The binder covers a largely hydrophobic set of β-strands, together with the helices and loops around them, on an ABC transporter domain-containing protein from the Terrabacteria group. All structures here are predictions, and each change in binding is a computational model's judgment rather than a measurement.

Target: MREEEFFLSLKVTENLRLGGFSNNGAVKENMERVFDLFPILKKRAKNISGYLFGGEQQMLAIGRALMSDPKYLLFDEPSLGLAPKLVEQISELIVEINSQGVTVLLVEQNANMALKISSHGYIMETGNIVMDNPSEKLMQDKDVQEFYLGLNAEGTERKSFKDVKHYKRKKRWLS

Starting binder: MPGFGSLSREEVKALLKKLEEVLKKKGDENVAIVPSRPKEEDGKAMVVLFFDPNEEERKAIAKVLKKS

The predicted pose of the binder on its target:
């Protein structure tokens, strides 16, 4: 039996308990914290994990990882295969987890999601770092905007409502 | 999708294991990985990292990421 199939055959609570195996004395407290973060997991606590919807299974995977009280939480493409609404929900949960003192590291193809919630980013190409900057600077970078965020270069030139209005008025009077 | 390349799924998994190893050694800290959902996607992943690390952690992570 593969590890993924084994976890899917367990109840939600059983999955969470296995995540806390290294800290058995804190399992009850940690499970309560996971249920606070993920109320749907509390509702599904007795359900077999394999019957959860894909977004709920992703929340369970995050909850299971949190049961070990990690200082560092590393995500392997958490938005993969999720509908946009679920991606937004997962993003908010990652921010909440980080706000509780957990250092988060994200591997993602969804640059818009990842850069919006992160403080520092690395963009890699064929095994090499091509950019290493604070996320704010990456979001303003013209190459990042064009290739990863779906913006054109002219869009970055029109960041201010005031600037757009003044540009149009100046052109009218000058022409 | 034109633009920057990305890592394969196997390369991402290897990267995450190496990062876990480095982070555990630096601070004797507990590290957990949230694995990707089961998917047969052959696509390459762009690595965009989010963390609020101190300067030493950023340097250690960058060193791992630069090894190709």
């Amino acid at each position: 039996m593969r590890e993924e199939e084994f976890f899917l055959s367990l109840k939600v609570t059983e999955n969470l308990r296995l995540g806390g195996f290294s800290n058995n004395g804190a399992v009850k407290e940690n499970m309560e914290r996971v249920f606070d973060l993920f109320p749907i997991l509390k509702k599904r606590a007795k359900n077999i994990s394999g019957y959860l919807f894909g977004g709920e299974q992703q929340m369970l995977a995050i909850g299971r990882a949190l049961m070990s009280d990690p200082k560092y939480l590393l995500f392997d493409e958490p938005s993969l295969g999720l509908a946009p609404k679920l991606v937004e929900q997962i993003s908010e949960l990652i921010v909440e987890i980080n706000s509780q003192g957990v250092t988060v590291l994200l591997v993602e193809q969804n640059a818009n999601m990842a850069l919006k919630i992160s403080s520092h980013g690395y963009i890699m190409e064929t095994g090499n770092i091509v950019m290493d900057n604070p996320s704010e600077k990456l979001m303003q970078d013209k190459d990042v905007q064009e290739f990863y965020l779906g913006l054109n270069a002219e869009g970055t030139e029109r960041k201010s409502f005031k600037d757009v209005k003044h540009y149009k008025r100046k052109k009218r009077w000058l022409s | 999708m034109p633009g920057f390349g990305s890592l394969s799924r196997e390369e991402v998994k290897a990267l995450l294991k190496k990062l876990e190893e480095v982070l555990k050694k630096k601070g004797d800290e507990n590290v957990a990985i949230v694995p990707s959902r089961p998917k047969e996607e052959d696509g390459k992943a762009m690595v965009v990292l989010f963390f609020d690390p101190n300067e030493e952690e950023r340097k250690a992570i960058a060193k791992v990421l630069k090894k190709s």

The binder lays two strands alongside the target's strands, with two helices covering nearby side chains. Every substitution is in the binder, and each mutant is built on and compared with the current lead, initially the starting sequence.

Lys39Tyr with Phe51Ile is predicted to improve binding. In the second strand, Phe51 touched target Thr103, whereas Ile51 nestles among target Asn98, Val104, Ile117 and Ser118 and pairs its backbone with Val104. Loop residue 39 loses its contact with target Leu80. A better-seated strand is a plausible cause, though neither substitution is tested alone. The pair becomes the current lead.

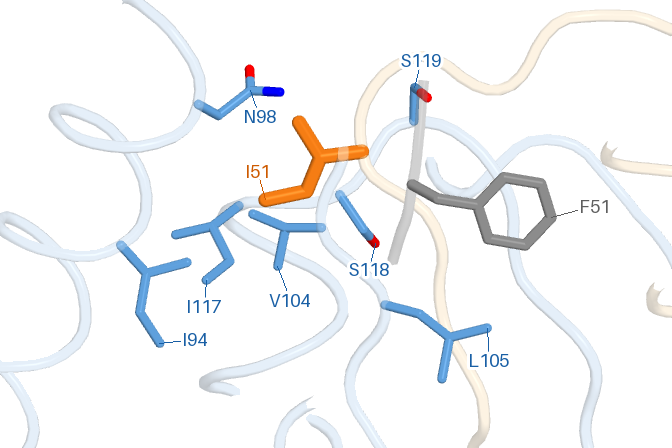
Phe51Ile near target Asn98, Val104, Ile117 and Ser118, with the old side chain gray, the new one orange and target residues blue. Here and below, any dashes link polar atoms that lie close in one sampled model; the description keeps to bonds found in a majority of the models.

Arg37Ile plus Ala62Glu ranks about level with the current lead and is not kept. Loop residue 37 trades hydrogen bonds to the backbone of target Gly54 and Leu80 for contacts with target Phe7, Gln57 and Ala61. In the second helix, Glu62 hydrogen-bonds to target Tyr122 but sits near the like-charged target Asp132. Gains and costs may cancel.

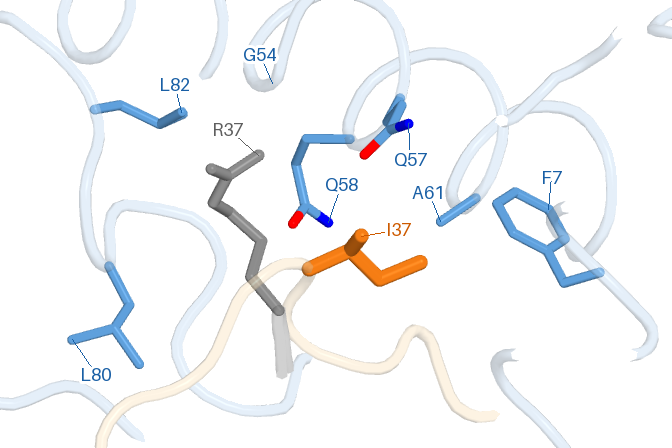
Arg37Ile near target Phe7, Gly54, Gln57, Ala61 and Leu80.

Leu23Phe leaves predicted affinity essentially unchanged. Both side chains reach from the first helix to target Tyr72 and Leu74, so the ring seems to add little. Leucine stays.

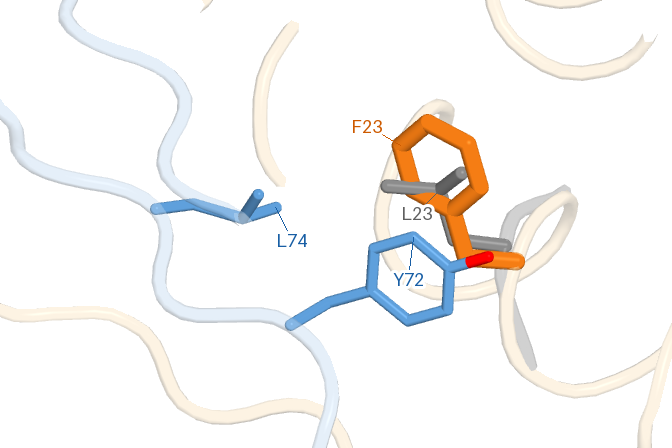
Leu23Phe beside target Tyr72 and Leu74.

Leu16Gln is expected to reduce affinity sharply. Leu16, also in the first helix, rests against target Asp76 and Val107. Glutamine hydrogen-bonds to the backbone of target Phe75 but loses Val107, and that bond probably cannot repay the cost of putting an amide in a greasy spot.

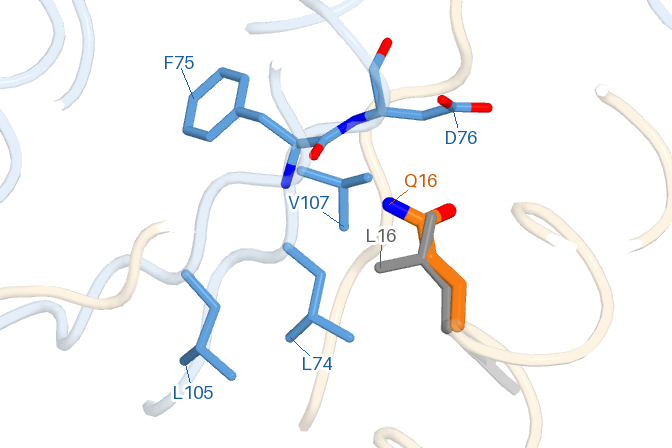
Leu16Gln among target Leu74, Phe75, Asp76 and Val107.

Pro53Phe outperforms the current lead in silico. Just past the second strand, proline touched target His120, while phenylalanine spreads across target Tyr72, Thr103, Val104 and Leu105. Binder Asp52 also gains a hydrogen bond to target Asn98. The ring likely buries nonpolar surface that proline could not reach, and this mutant takes over as the current lead.

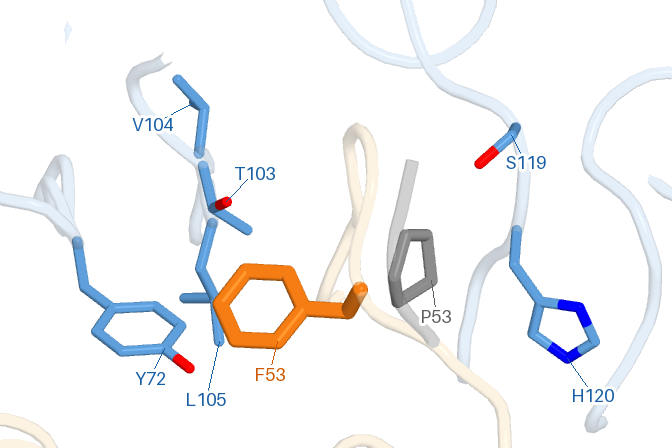
Pro53Phe near target Tyr72, Thr103, Val104, Leu105 and His120.

Pro38Tyr makes no clear difference to the ranking. Tyrosine reaches target Leu80 and Gly81, where proline had no lasting partner, but this loop-to-loop contact seems worth little and is not retained.

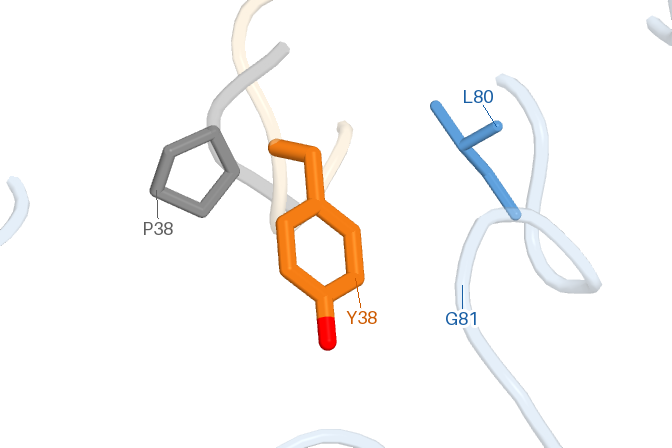
Pro38Tyr beside target Leu80 and Gly81.

Arg58Tyr ranks lower. In the second helix, both residues lie against target His120, but the hydrogen bond from the binder's backbone to target Tyr122 disappears. A rigid ring may seat the helix less well than flexible arginine does.

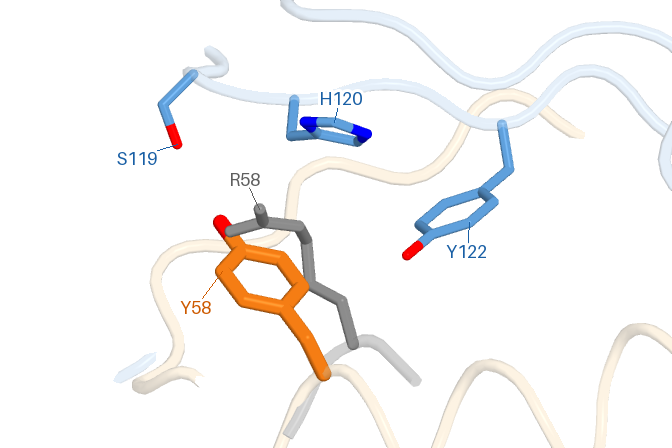
Arg58Tyr near target His120 and Tyr122.

Leu16Lys is predicted to impair binding. Leucine's contacts with target Leu74 and Asp76 vanish, and lysine finds no stable replacement, even with that aspartate available. Binder Arg9 also loses its salt bridge to Asp76. As with glutamine, the site appears to prefer a nonpolar side chain.

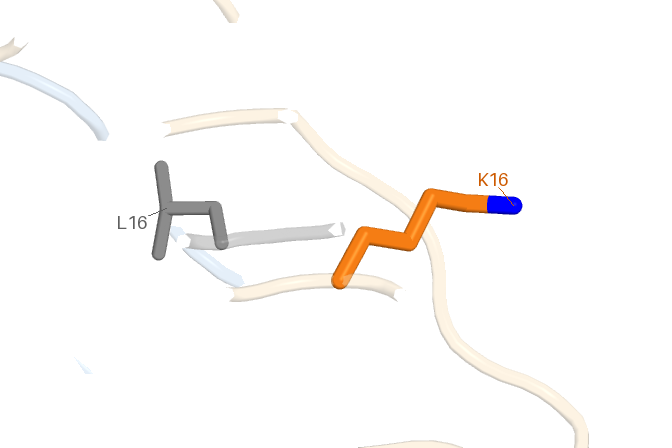
Leu16Lys with the old binder overlaid on the new pose, and no target residue close enough to be drawn.

Ser36Leu with Met46Val underperforms badly in silico. Loop residue 36 picks up target Leu80 but loses its backbone pairing with target Asp76. In the second strand, Val46 keeps the backbone bond to target Met124 without matching methionine's side-chain reach to Val107 and Met124. Either loss, or both, could be responsible.

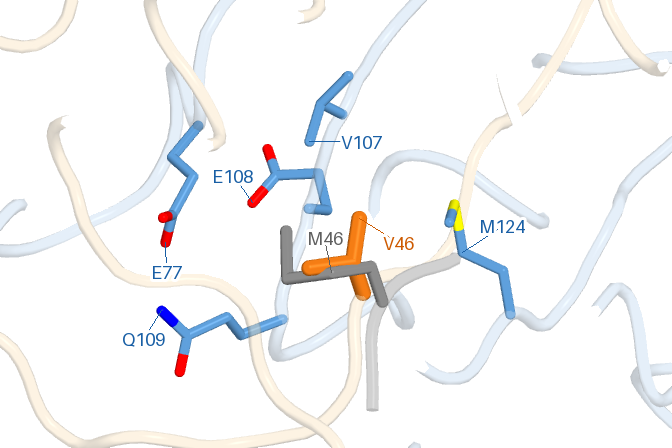
Met46Val near target Val107, Glu108 and Met124.

Val31Tyr combined with Arg58Trp ranks far lower. In the first strand, Tyr31 keeps target Tyr72 but loses valine's contact with target Leu74. Trp58 stays on target His120 and, like Tyr58, lacks the bond to Tyr122. The whole binder shifts, and its Asn30 loses a hydrogen bond to target Ser68. The rings may be too bulky, though their separate effects are unknown.

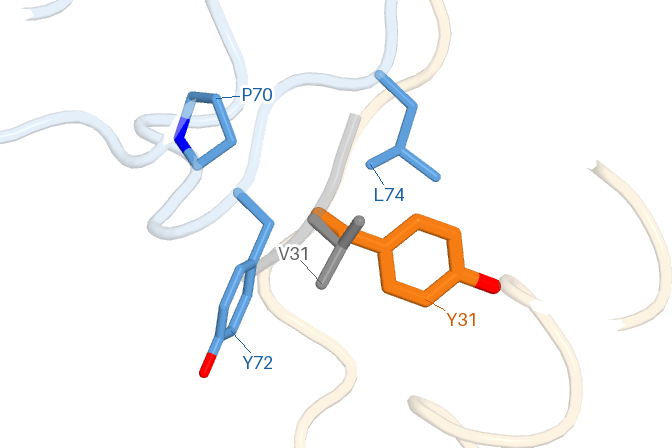
Val31Tyr near target Pro70, Tyr72 and Leu74.

Pro35Arg is expected to reduce affinity. Proline, just after the first strand, only grazed target Asp76. Arginine touches target Glu5 and Asp76 without forming a salt bridge, while binder Ser36 loses its close fit against Asp76. Proline may help hold this loop in shape.

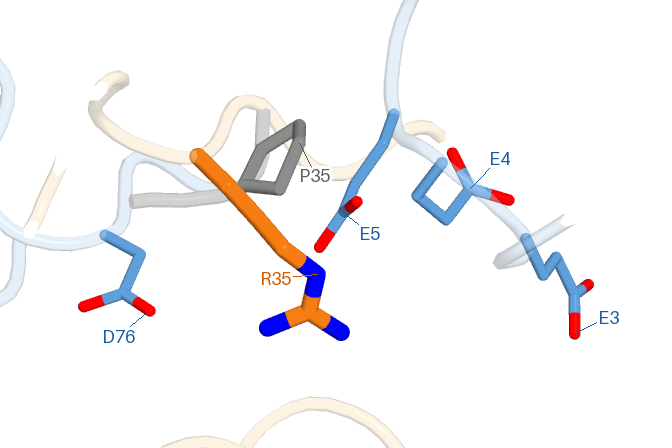
Pro35Arg near target Glu5 and Asp76.

For Leu49Phe plus Lys59Met, predicted binding holds steady. In the second strand, Phe49 keeps leucine's contacts with target Ala114 and Leu115 and adds Leu106, Glu108, Ala111 and Ser118. Helix residue 59 only brushes target Tyr122 either way. Binder Val47 and Ile51 each give up some packing, perhaps offsetting the gain, and the current lead stands.

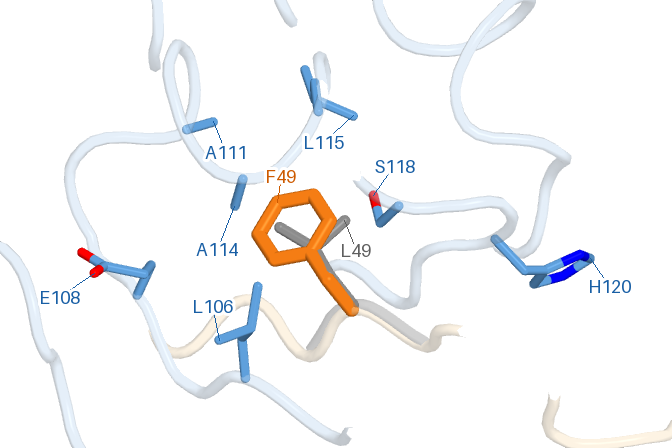
Leu49Phe among target Leu106, Ala111, Ala114, Leu115 and Ser118.

Gly27Thr ranks higher. At the end of the first helix, glycine had no consistent partner, while threonine leans against target Tyr72. Binder Leu16 also regains target Val107. The small side chain probably fills a gap and may steady the helix. This is now the current lead.

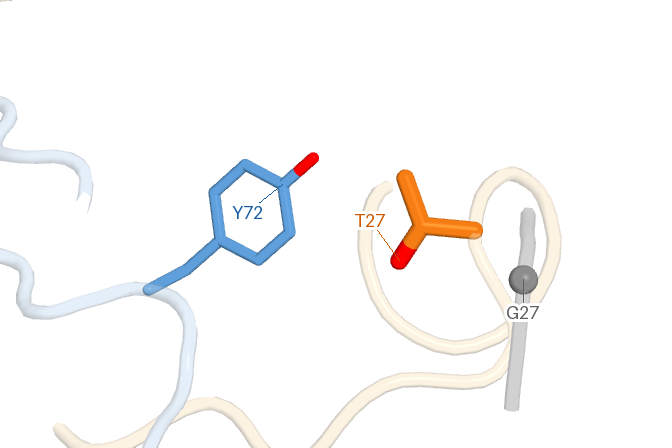
Gly27Thr beside target Tyr72.

With Arg37Leu, no real change in affinity is expected. Arginine's hydrogen bond to the backbone of target Leu80 and its contact with Leu82 give way to contacts with target Gly54, Gln57 and Gln58. As in the isoleucine mutant, the exchange looks roughly even, and arginine remains.

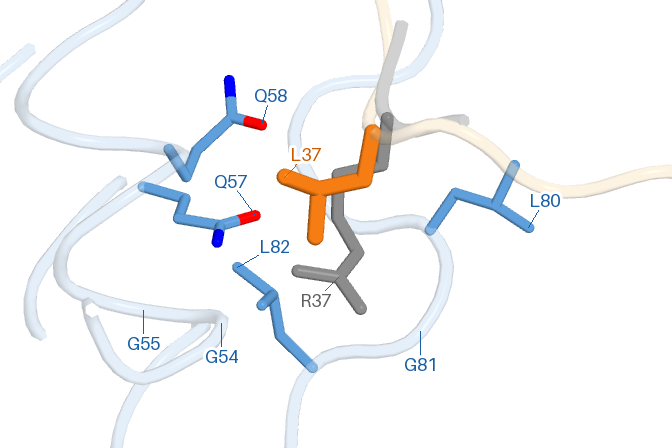
Arg37Leu near target Gly54, Gln57, Gln58, Leu80 and Leu82.

Glu29Gln with Phe53Leu underperforms in silico. Loop residue 29 keeps target Lys71 and Tyr72 but loses its negative charge beside the lysine. Leu53 holds target Tyr72 and Thr103 yet falls short of Val104 and Leu105, and binder Val47 sheds contacts too. This fits a preference for the larger ring at 53, although the lost charge could contribute.

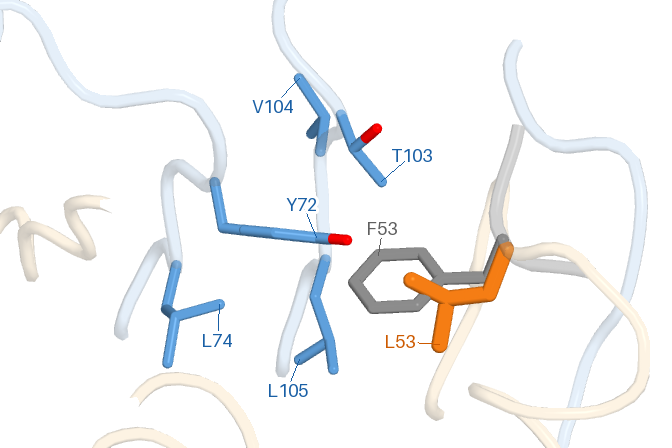
Phe53Leu near target Tyr72, Thr103, Val104 and Leu105.

Ser6Lys plus Phe50Tyr is predicted to impair binding. Residue 6, in the N-terminal loop, only skims target Thr126 before and after. In the second strand, Tyr50 keeps phenylalanine's contacts with target Leu105, His120 and Tyr122 and adds hydrogen bonds to the latter two. Those gains do not explain the decline. Burying a hydroxyl may be costly, and binder Met46 and Ile51 lose some packing, but neither substitution can be singled out.

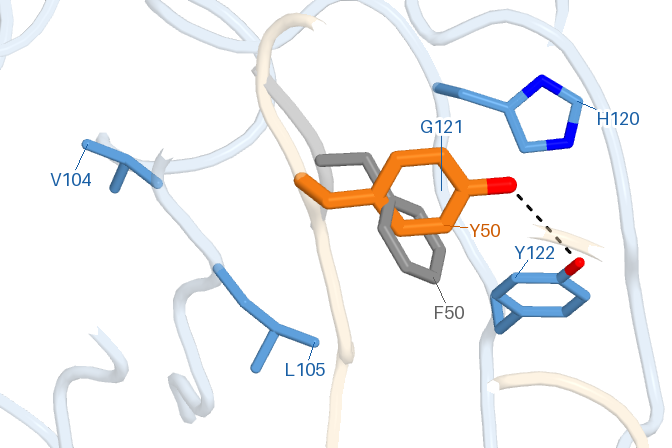
Phe50Tyr among target Leu105, His120 and Tyr122.

The best design carries Gly27Thr, Lys39Tyr, Phe51Ile and Pro53Phe. It ranks far higher than the start, and its interface is predicted with confidence.

Its sequence: MPGFGSLSREEVKALLKKLEEVLKKKTDENVAIVPSRPYEEDGKAMVVLFIDFNEEERKAIAKVLKKS

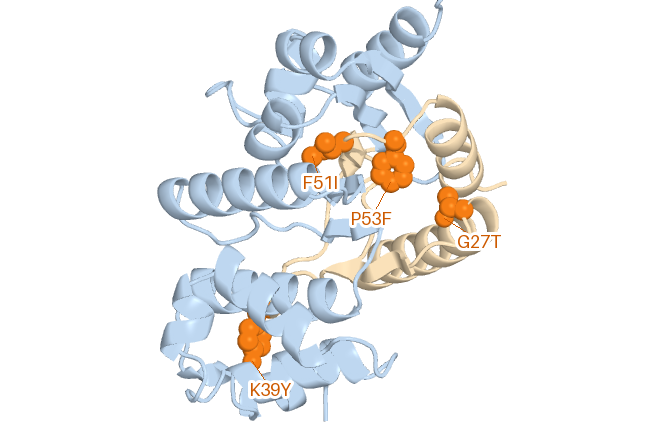
The final complex, with the target pale blue, the binder pale orange and side chains that differ from the start as orange spheres.

The predictions favor a binder that pairs backbones with this target and covers the adjoining nonpolar surface. Binder residues 30–36 run along target Lys71 to Asp76, while residues 46–51 bond to target Val104 to Glu108 on one side and Ser119 to Met124 on the other. The favored side chains on these strands are hydrophobic: valine at 31, methionine at 46, leucine or phenylalanine at 49, phenylalanine at 50 and isoleucine at 51, though these choices rest on paired substitutions.

Single substitutions give firmer support for leucine at 16 against target Val107, phenylalanine at 53 over target Tyr72 and Leu105, threonine at 27 beside Tyr72, proline at 35 and arginine at 58. Positions 23, 37 and 38 tolerate the hydrophobic replacements tried, without clear gain. The predictions argue against polar or charged residues at 16, aromatic rings at 58 and changes that disturb the backbone pairing near 36. An added hydrogen bond or contact is not enough on its own, particularly when existing packing is lost.